Biochemist: The target is a thiamine phosphate synthase/TenI domain-containing protein from an Alphaproteobacteria bacterium.

Target sequence: MKQGLYLICGAETPDPITSFAKEKAGRPDALLCDPAGMTDAELRKFAAAVQAENVAFIVKNDVETALRIGADGVQIDYRPDIKKIRSKIGDIALGVLCATRDEAMRAGEAGADYIGFDGENAKELTEWWAELFNLPCVDFNPSDSSDSADFRVKPLGG

Starting minibinder: DYREILRRFERAEELAERGPSVEDLREVLRGFRELRDDPGFPKEDRLIVFILILPLIKEIRRAER

The predicted pose of the binder on its target:
Amino acid sequence: MKQGLYLICGAETPDPITSFAKEKAGRPDALLCDPAGMTDAELRKFAAAVQAENVAFIVKNDVETALRIGADGVQIDYRPDIKKIRSKIGDIALGVLCATRDEAMRAGEAGADYIGFDGENAKELTEWWAELFNLPCVDFNPSDSSDSADFRVKPLGG
Amino acid sequence: DYREILRRFERAEELAERGPSVEDLREVLRGFRELRDDPGFPKEDRLIVFILILPLIKEIRRAER
């Protein structure tokens, strides 16, 4: 199975636009941006650079920032009110980072577009999910990422 | 099954020929999500559908401006 490429831009990434320019030849499908420490102007500029390459710009956690800067989606940690978040964000993509099988199933039912797993159990959860469910999944553990995930994860600048 | 994916893609092309409204784009987006959620949909195709959804979301955002 061919995997997509999901780039990760953490808050500590120096010069994200330049770092992204080095990675676009790999034909990434999406980029997850932690917006901490960036102004809206910086985020809009970075998002525009990413989106110009037909890469989805996904904001980590900060729903209001995602909407304000015109992101293509938002990824949140699992929470009970996902349906409210789904309604609030309208059409943009929703990813949910889950720690358990129950959380993943609930997130899918609540309208997530993809499920993410991290931590020590991520590979096992990803393999379980990929075998049983249609919703795409991402294994965010770069050291032991599962081949069963729909996306290969790569830190920007790494 | 690629046949349903192709039907959804053909619908998007038809709308593009006449300059799709935001509502037309949302119809296509809903269709792809429904296809992905169908229990009969082949699991090996789910990434392809999601990748098609992402540019469509981008197009909807642009059209709303």

Structural biologist: Every structure and every statement about binding here comes from computation, not measurement.

Biochemist: What does L54A do in the binder's third helix?

Structural biologist: Predicted binding is weaker, so the starting design remains the template. Neither version docks convincingly, leaving no reliable contacts to explain the cost of the shorter side chain.

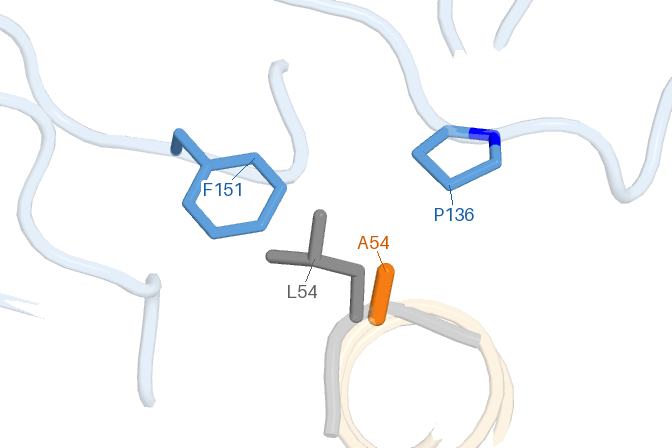
L54A near target P136 and F151, with the old binder laid onto the new pose; the old side chain is gray, the new one orange and the target's residues blue. Here and below, any dashes link polar atoms that lie close in one sampled model; only those that persist from model to model count as bonds in the text.

Biochemist: And L29Y+L47I+I60L, across helices two and three?

Structural biologist: That is predicted to destabilize the complex and is dropped. One leucine becomes aromatic and two aliphatic residues change their branching, but with the placement still uncertain I cannot blame any one.

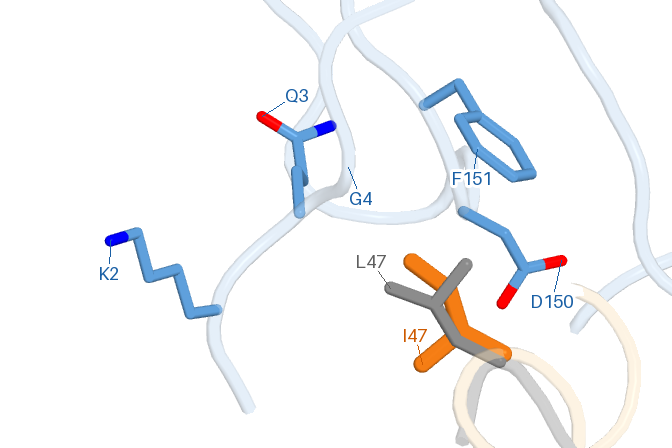
L47I with target K2, Q3, G4, D150 and F151.

Biochemist: What about R26K+K43F+R61W, in the same helices?

Structural biologist: Predicted binding weakens, and the template stays. Two positive charges give way to aromatic rings without a credible binding mode emerging.

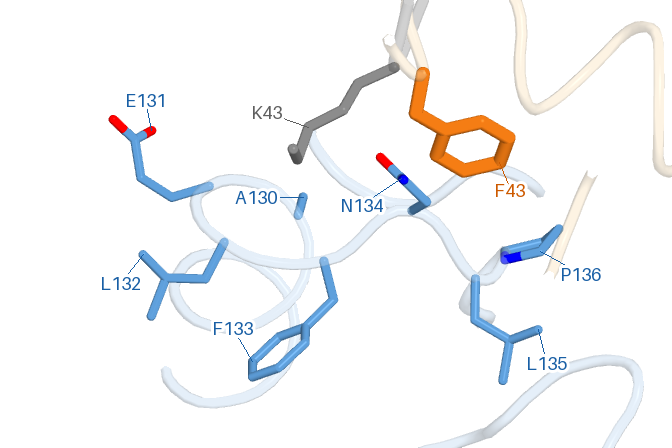
K43F beside target residues A130 through P136.

Biochemist: How does K58G fare in helix three?

Structural biologist: Predicted binding is essentially unchanged, so it is not adopted. With or without the lysine, the binder's position is unresolved.

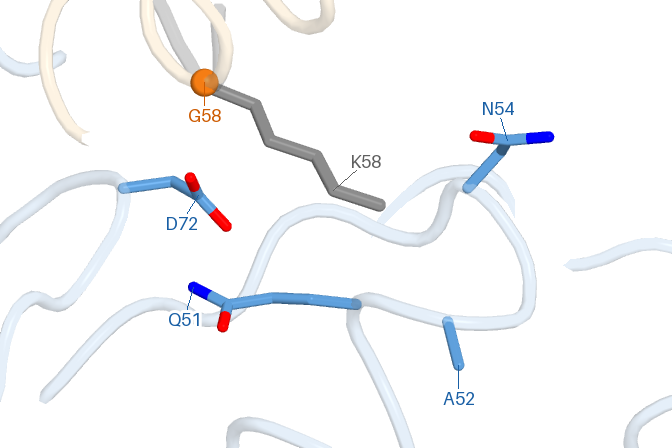
K58G with target Q51, A52, N54 and D72.

Biochemist: And D38G in the loop before helix three, combined as D38G+F50Y+L54T?

Structural biologist: The set is predicted to destabilize the complex and is left behind. It removes a loop charge and adds hydroxyls to the helix, but there is no dependable interface to interpret.

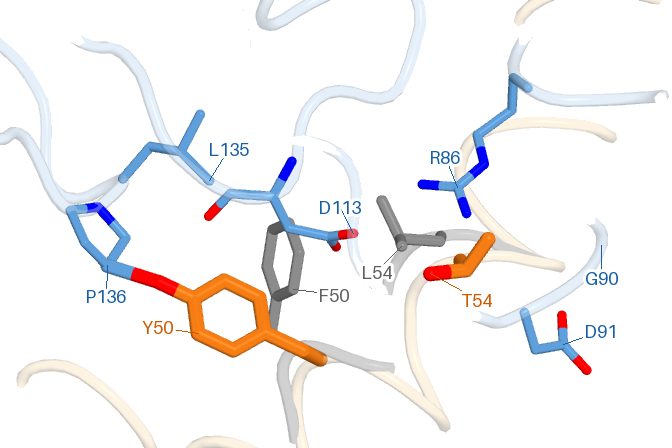
F50Y and L54T near target R86, D91, D113, L135 and P136, with the old binder laid onto the new pose.

Biochemist: What of R46Y+F50W+I57K, all in helix three?

Structural biologist: Weaker predicted binding, so we keep the starting design. Larger rings and a relocated positive charge leave the docking uncertain and the cause unclear.

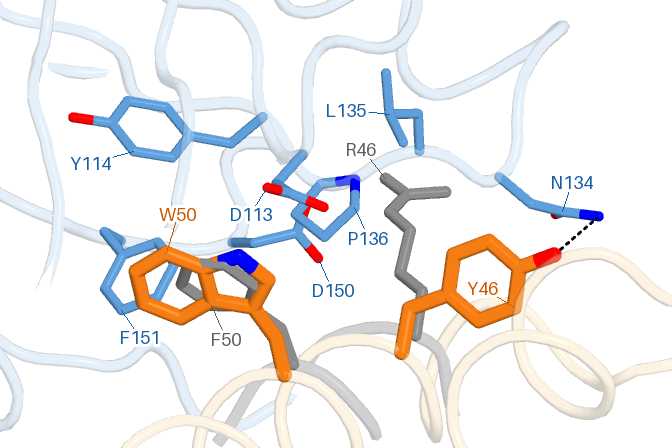
R46Y and F50W with target D113, Y114, N134, P136, D150 and F151.

Biochemist: What happens with K43I, at the start of helix three?

Structural biologist: It is predicted to stabilize the complex and becomes the template. The binder now settles into a defined position, with I43 against target L132. A hydrophobic side chain probably suits that leucine better than a charged one. The earlier phenylalanine here came with other substitutions, so it makes no clean comparison.

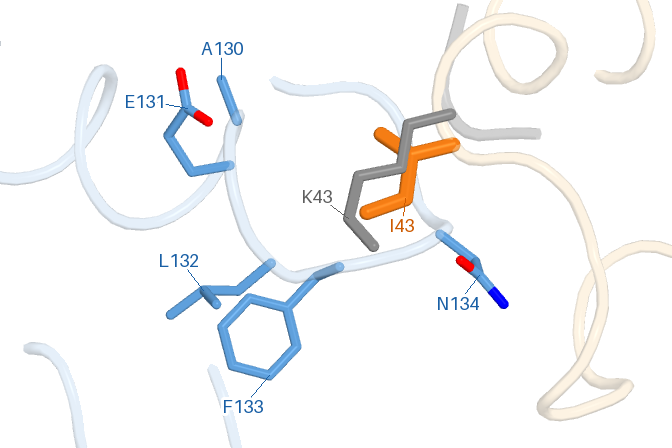
K43I with target residues A130 through N134.

Biochemist: Next is E14D+F32L+I51L, one in each helix.

Structural biologist: Predicted binding is much stronger, and all three enter the template. Binder I51 rested on target D29; leucine keeps that contact and also reaches target F151. Positions 14 and 32 make no consistent target contact before or after. Elsewhere, binder I57 takes over from I60 against target D91, and binder R36 stops packing against target N134. Leucine meeting an aromatic ring is a plausible contributor, but no variant isolates it.

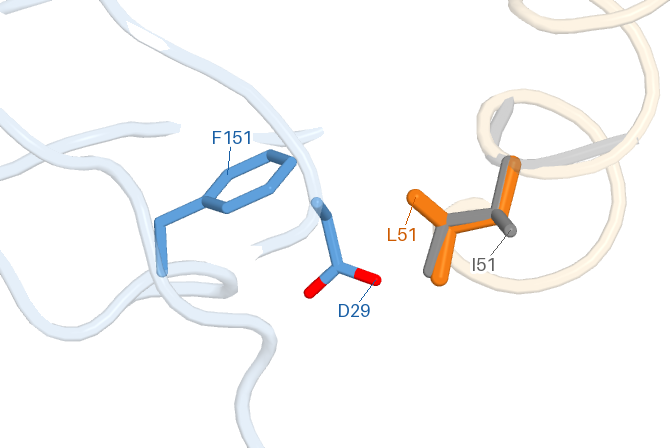
I51L with target D29 and F151.

Biochemist: And I57Q, further along helix three?

Structural biologist: It is predicted to destabilize the complex sharply and is not kept. The isoleucine lies against target D72, D91, I92 and A93, whereas glutamine leaves no trustworthy docking. Despite the aspartates, this patch seems to favor a nonpolar side chain, probably because of I92 and A93.

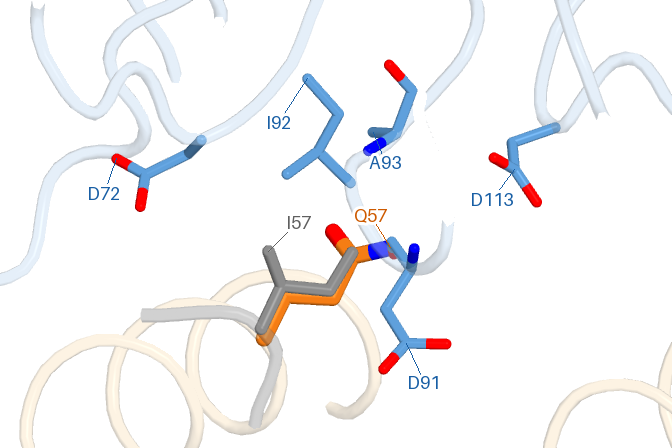
I57Q with target D72, D91, I92, A93 and D113.

Biochemist: How about R36I+L47M+L51F, in helices two and three?

Structural biologist: Predicted binding is far weaker, so the template holds. Binder R36 forms a salt bridge with target D113, makes a backbone hydrogen bond to N134 and touches L135. Binder L47 contacts target Q3, D150 and F151, and binder L51 contacts target D29 and F151. The variant has no clear placement, and either the lost charge or the reshaped packing could be responsible.

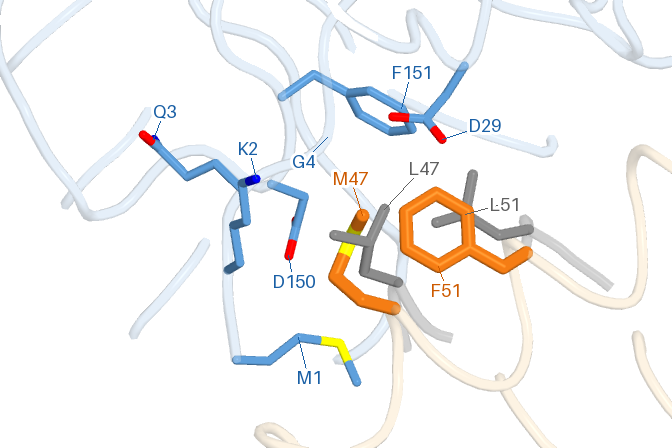
L47M and L51F with target Q3, D29, D150 and F151.

Biochemist: What does L47R do alone?

Structural biologist: A large predicted destabilization rules it out. Arginine might seem a partner for target D150, but the defined docking disappears. The leucine's fit against target Q3 and F151 probably matters more than a possible charge pair.

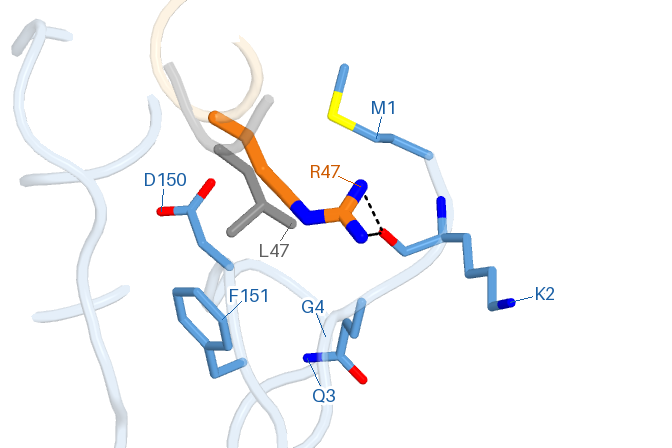
L47R with target K2, Q3, G4, D150 and F151.

Biochemist: And its neighbor, R46L?

Structural biologist: Predicted binding falls steeply, and the template is unchanged. The arginine hydrogen-bonds to the backbone of target A130 and F133, forms a salt bridge with D150, and lies along A130, N134, L135 and P136. Leucine can supply neither the charge nor those hydrogen bonds, which likely explains why the binder no longer docks reliably.

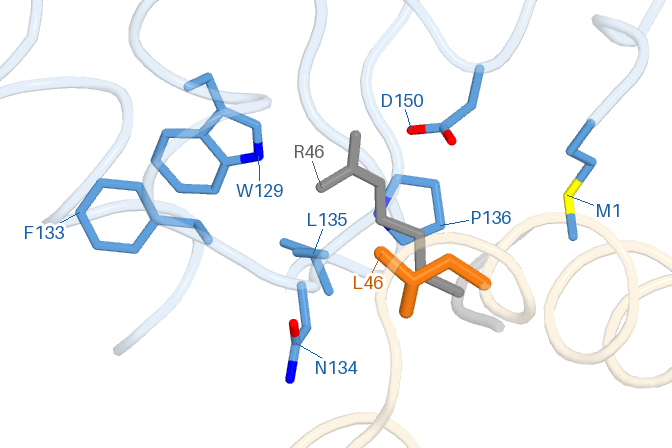
R46L with target W129, F133, N134, L135, P136 and D150.

Biochemist: What about R36A, in helix two?

Structural biologist: That is predicted to destabilize the complex greatly, so the arginine stays. Alanine cannot pair with target D113 and offers little to L135, and the placement becomes uncertain. Losing this arginine alone is costly, which may also account for the result with R36I+L47M+L51F.

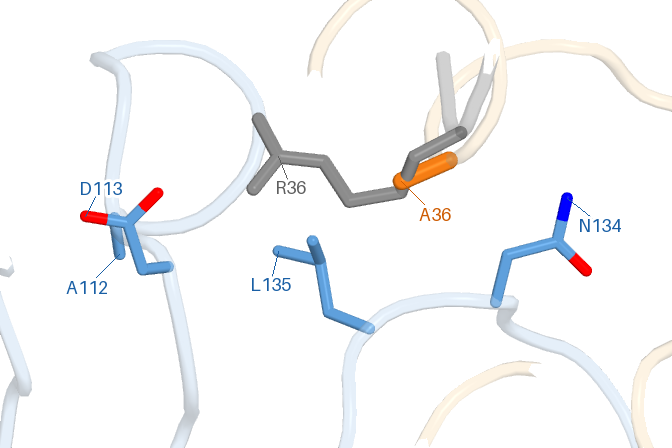
R36A with target A112, D113, N134 and L135.

Biochemist: How does R33L+L54A+I57L fare, across helices two and three?

Structural biologist: Predicted binding is much weaker, and none is kept. Binder R33, although near the like-charged target R86, pairs with target D113 and hydrogen-bonds to the backbone of D91. Binder L54 sits on target A56, and binder I57 on the patch around target I92. No convincing arrangement survives. L54A alone was already unfavorable in the starting design, but the blame here cannot be divided.

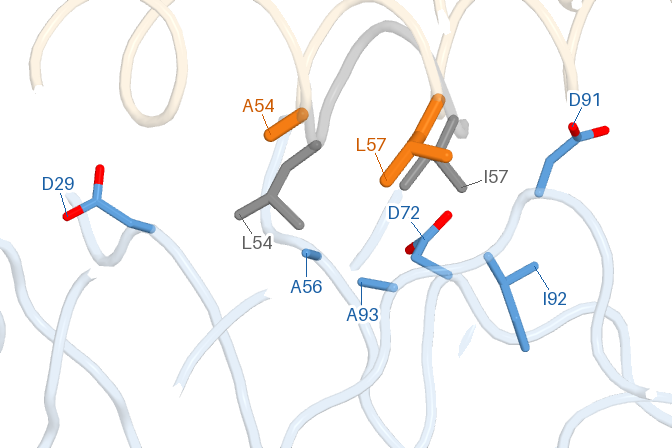
I57L and L54A near target D29, A56, D72, D91, I92 and A93, with the variant laid onto the earlier design's pose.

Biochemist: What does K58G do on the current template?

Structural biologist: Here it is predicted to stabilize the complex, and it is carried forward. The lysine hydrogen-bonded to target N54 and the backbone of target Q51; glycine only grazes target D72, and binder I57 loses its contact with target D91. Those losses do not explain the gain. Still, a substitution that is neutral in a poorly docked design can evidently matter in another background.

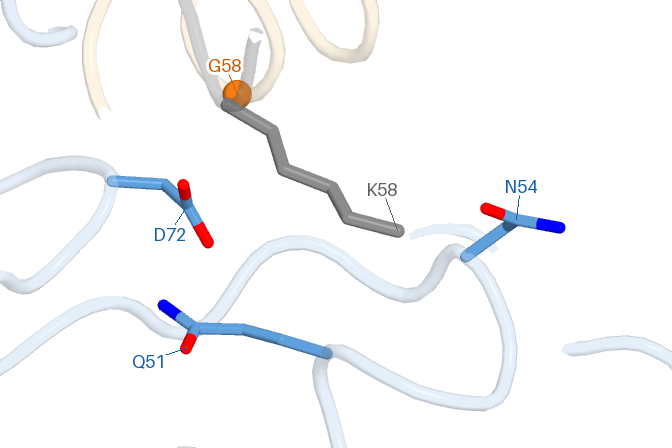
K58G with target Q51, N54 and D72.

Biochemist: And D38S+P55A+E59G, in the loop and helix three?

Structural biologist: Predicted binding is stronger, making this the template. Binder D38 had a backbone hydrogen bond to target N134, which serine only brushes. Positions 55 and 59 have no lasting target contact in either form. Binder I43 now also reaches target F133, and binder E64 is no longer close to the like-charged target D91. Shedding negative charge may suit this acidic surface, and replacing proline may relax the helix, but the effects are not separated.

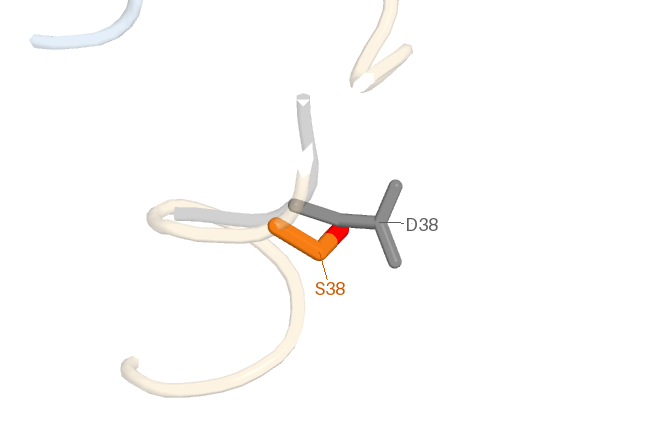
D38S, with no target residue close enough to be drawn.

Biochemist: What about R46Y on its own?

Structural biologist: It is predicted to destabilize the complex severely, and the template stands. The arginine's links to target D150 and the backbone of A130 and F133 give way to an unresolved interface. Tyrosine has bulk and a hydroxyl, yet fares badly, as leucine does, suggesting that the site needs arginine's charged, hydrogen-bonding tip.

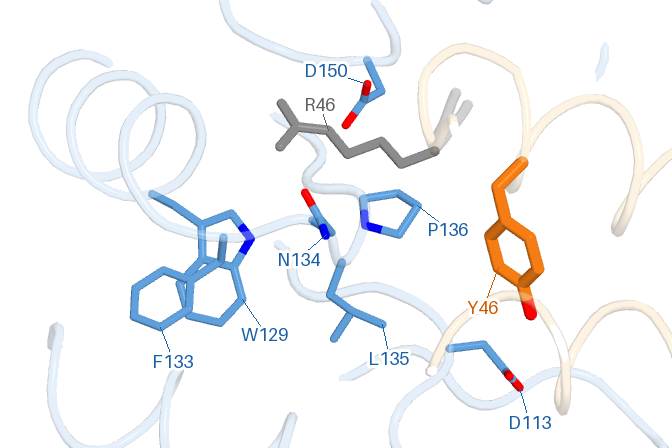
R46Y with target W129, F133, N134, L135, P136 and D150.

Biochemist: Which design is best overall?

Structural biologist: The one carrying E14D+F32L+D38S+K43I+I51L+P55A+K58G+E59G. Its predicted binding is far stronger than at the start, and its interface is modelled with confidence.

Final sequence: DYREILRRFERAEDLAERGPSVEDLREVLRGLRELRDSPGFPIEDRLIVFLLILALIGGIRRAER

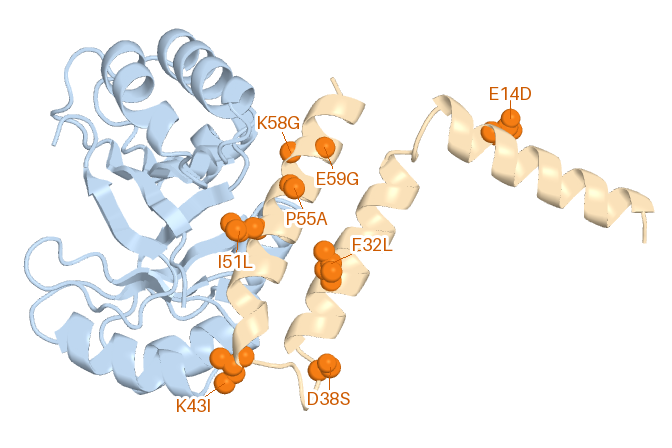
The whole final complex, with the target pale blue, the binder pale orange and side chains that differ from the start as orange spheres.

Biochemist: So what does this target want from a binder?

Structural biologist: The predictions favor arginines facing its aspartates, alongside a hydrophobic face on helix three. Binder R46 pairs with target D150 and bonds to nearby backbone, while binder R36 pairs with target D113; single substitutions support both. Binder R33, R26 and R61 form modelled salt bridges with target D113, D91 and D72, respectively, though none is changed alone.

For packing, they favor aliphatic residues: binder I43 on target L132 and F133, binder L47 and L51 around target F151, binder L54 on target A56, and binder I57 on target I92 and A93. Binder F50 adds a ring against target Y114, P136 and F151, with its individual contribution untested.

They argue against stripping the arginines from binder positions 36 and 46, putting arginine at 47 or glutamine at 57, and keeping lysine at 43. At 58, glycine is favored over lysine once the interface is established, so a modelled hydrogen bond is not by itself a reason to keep a side chain.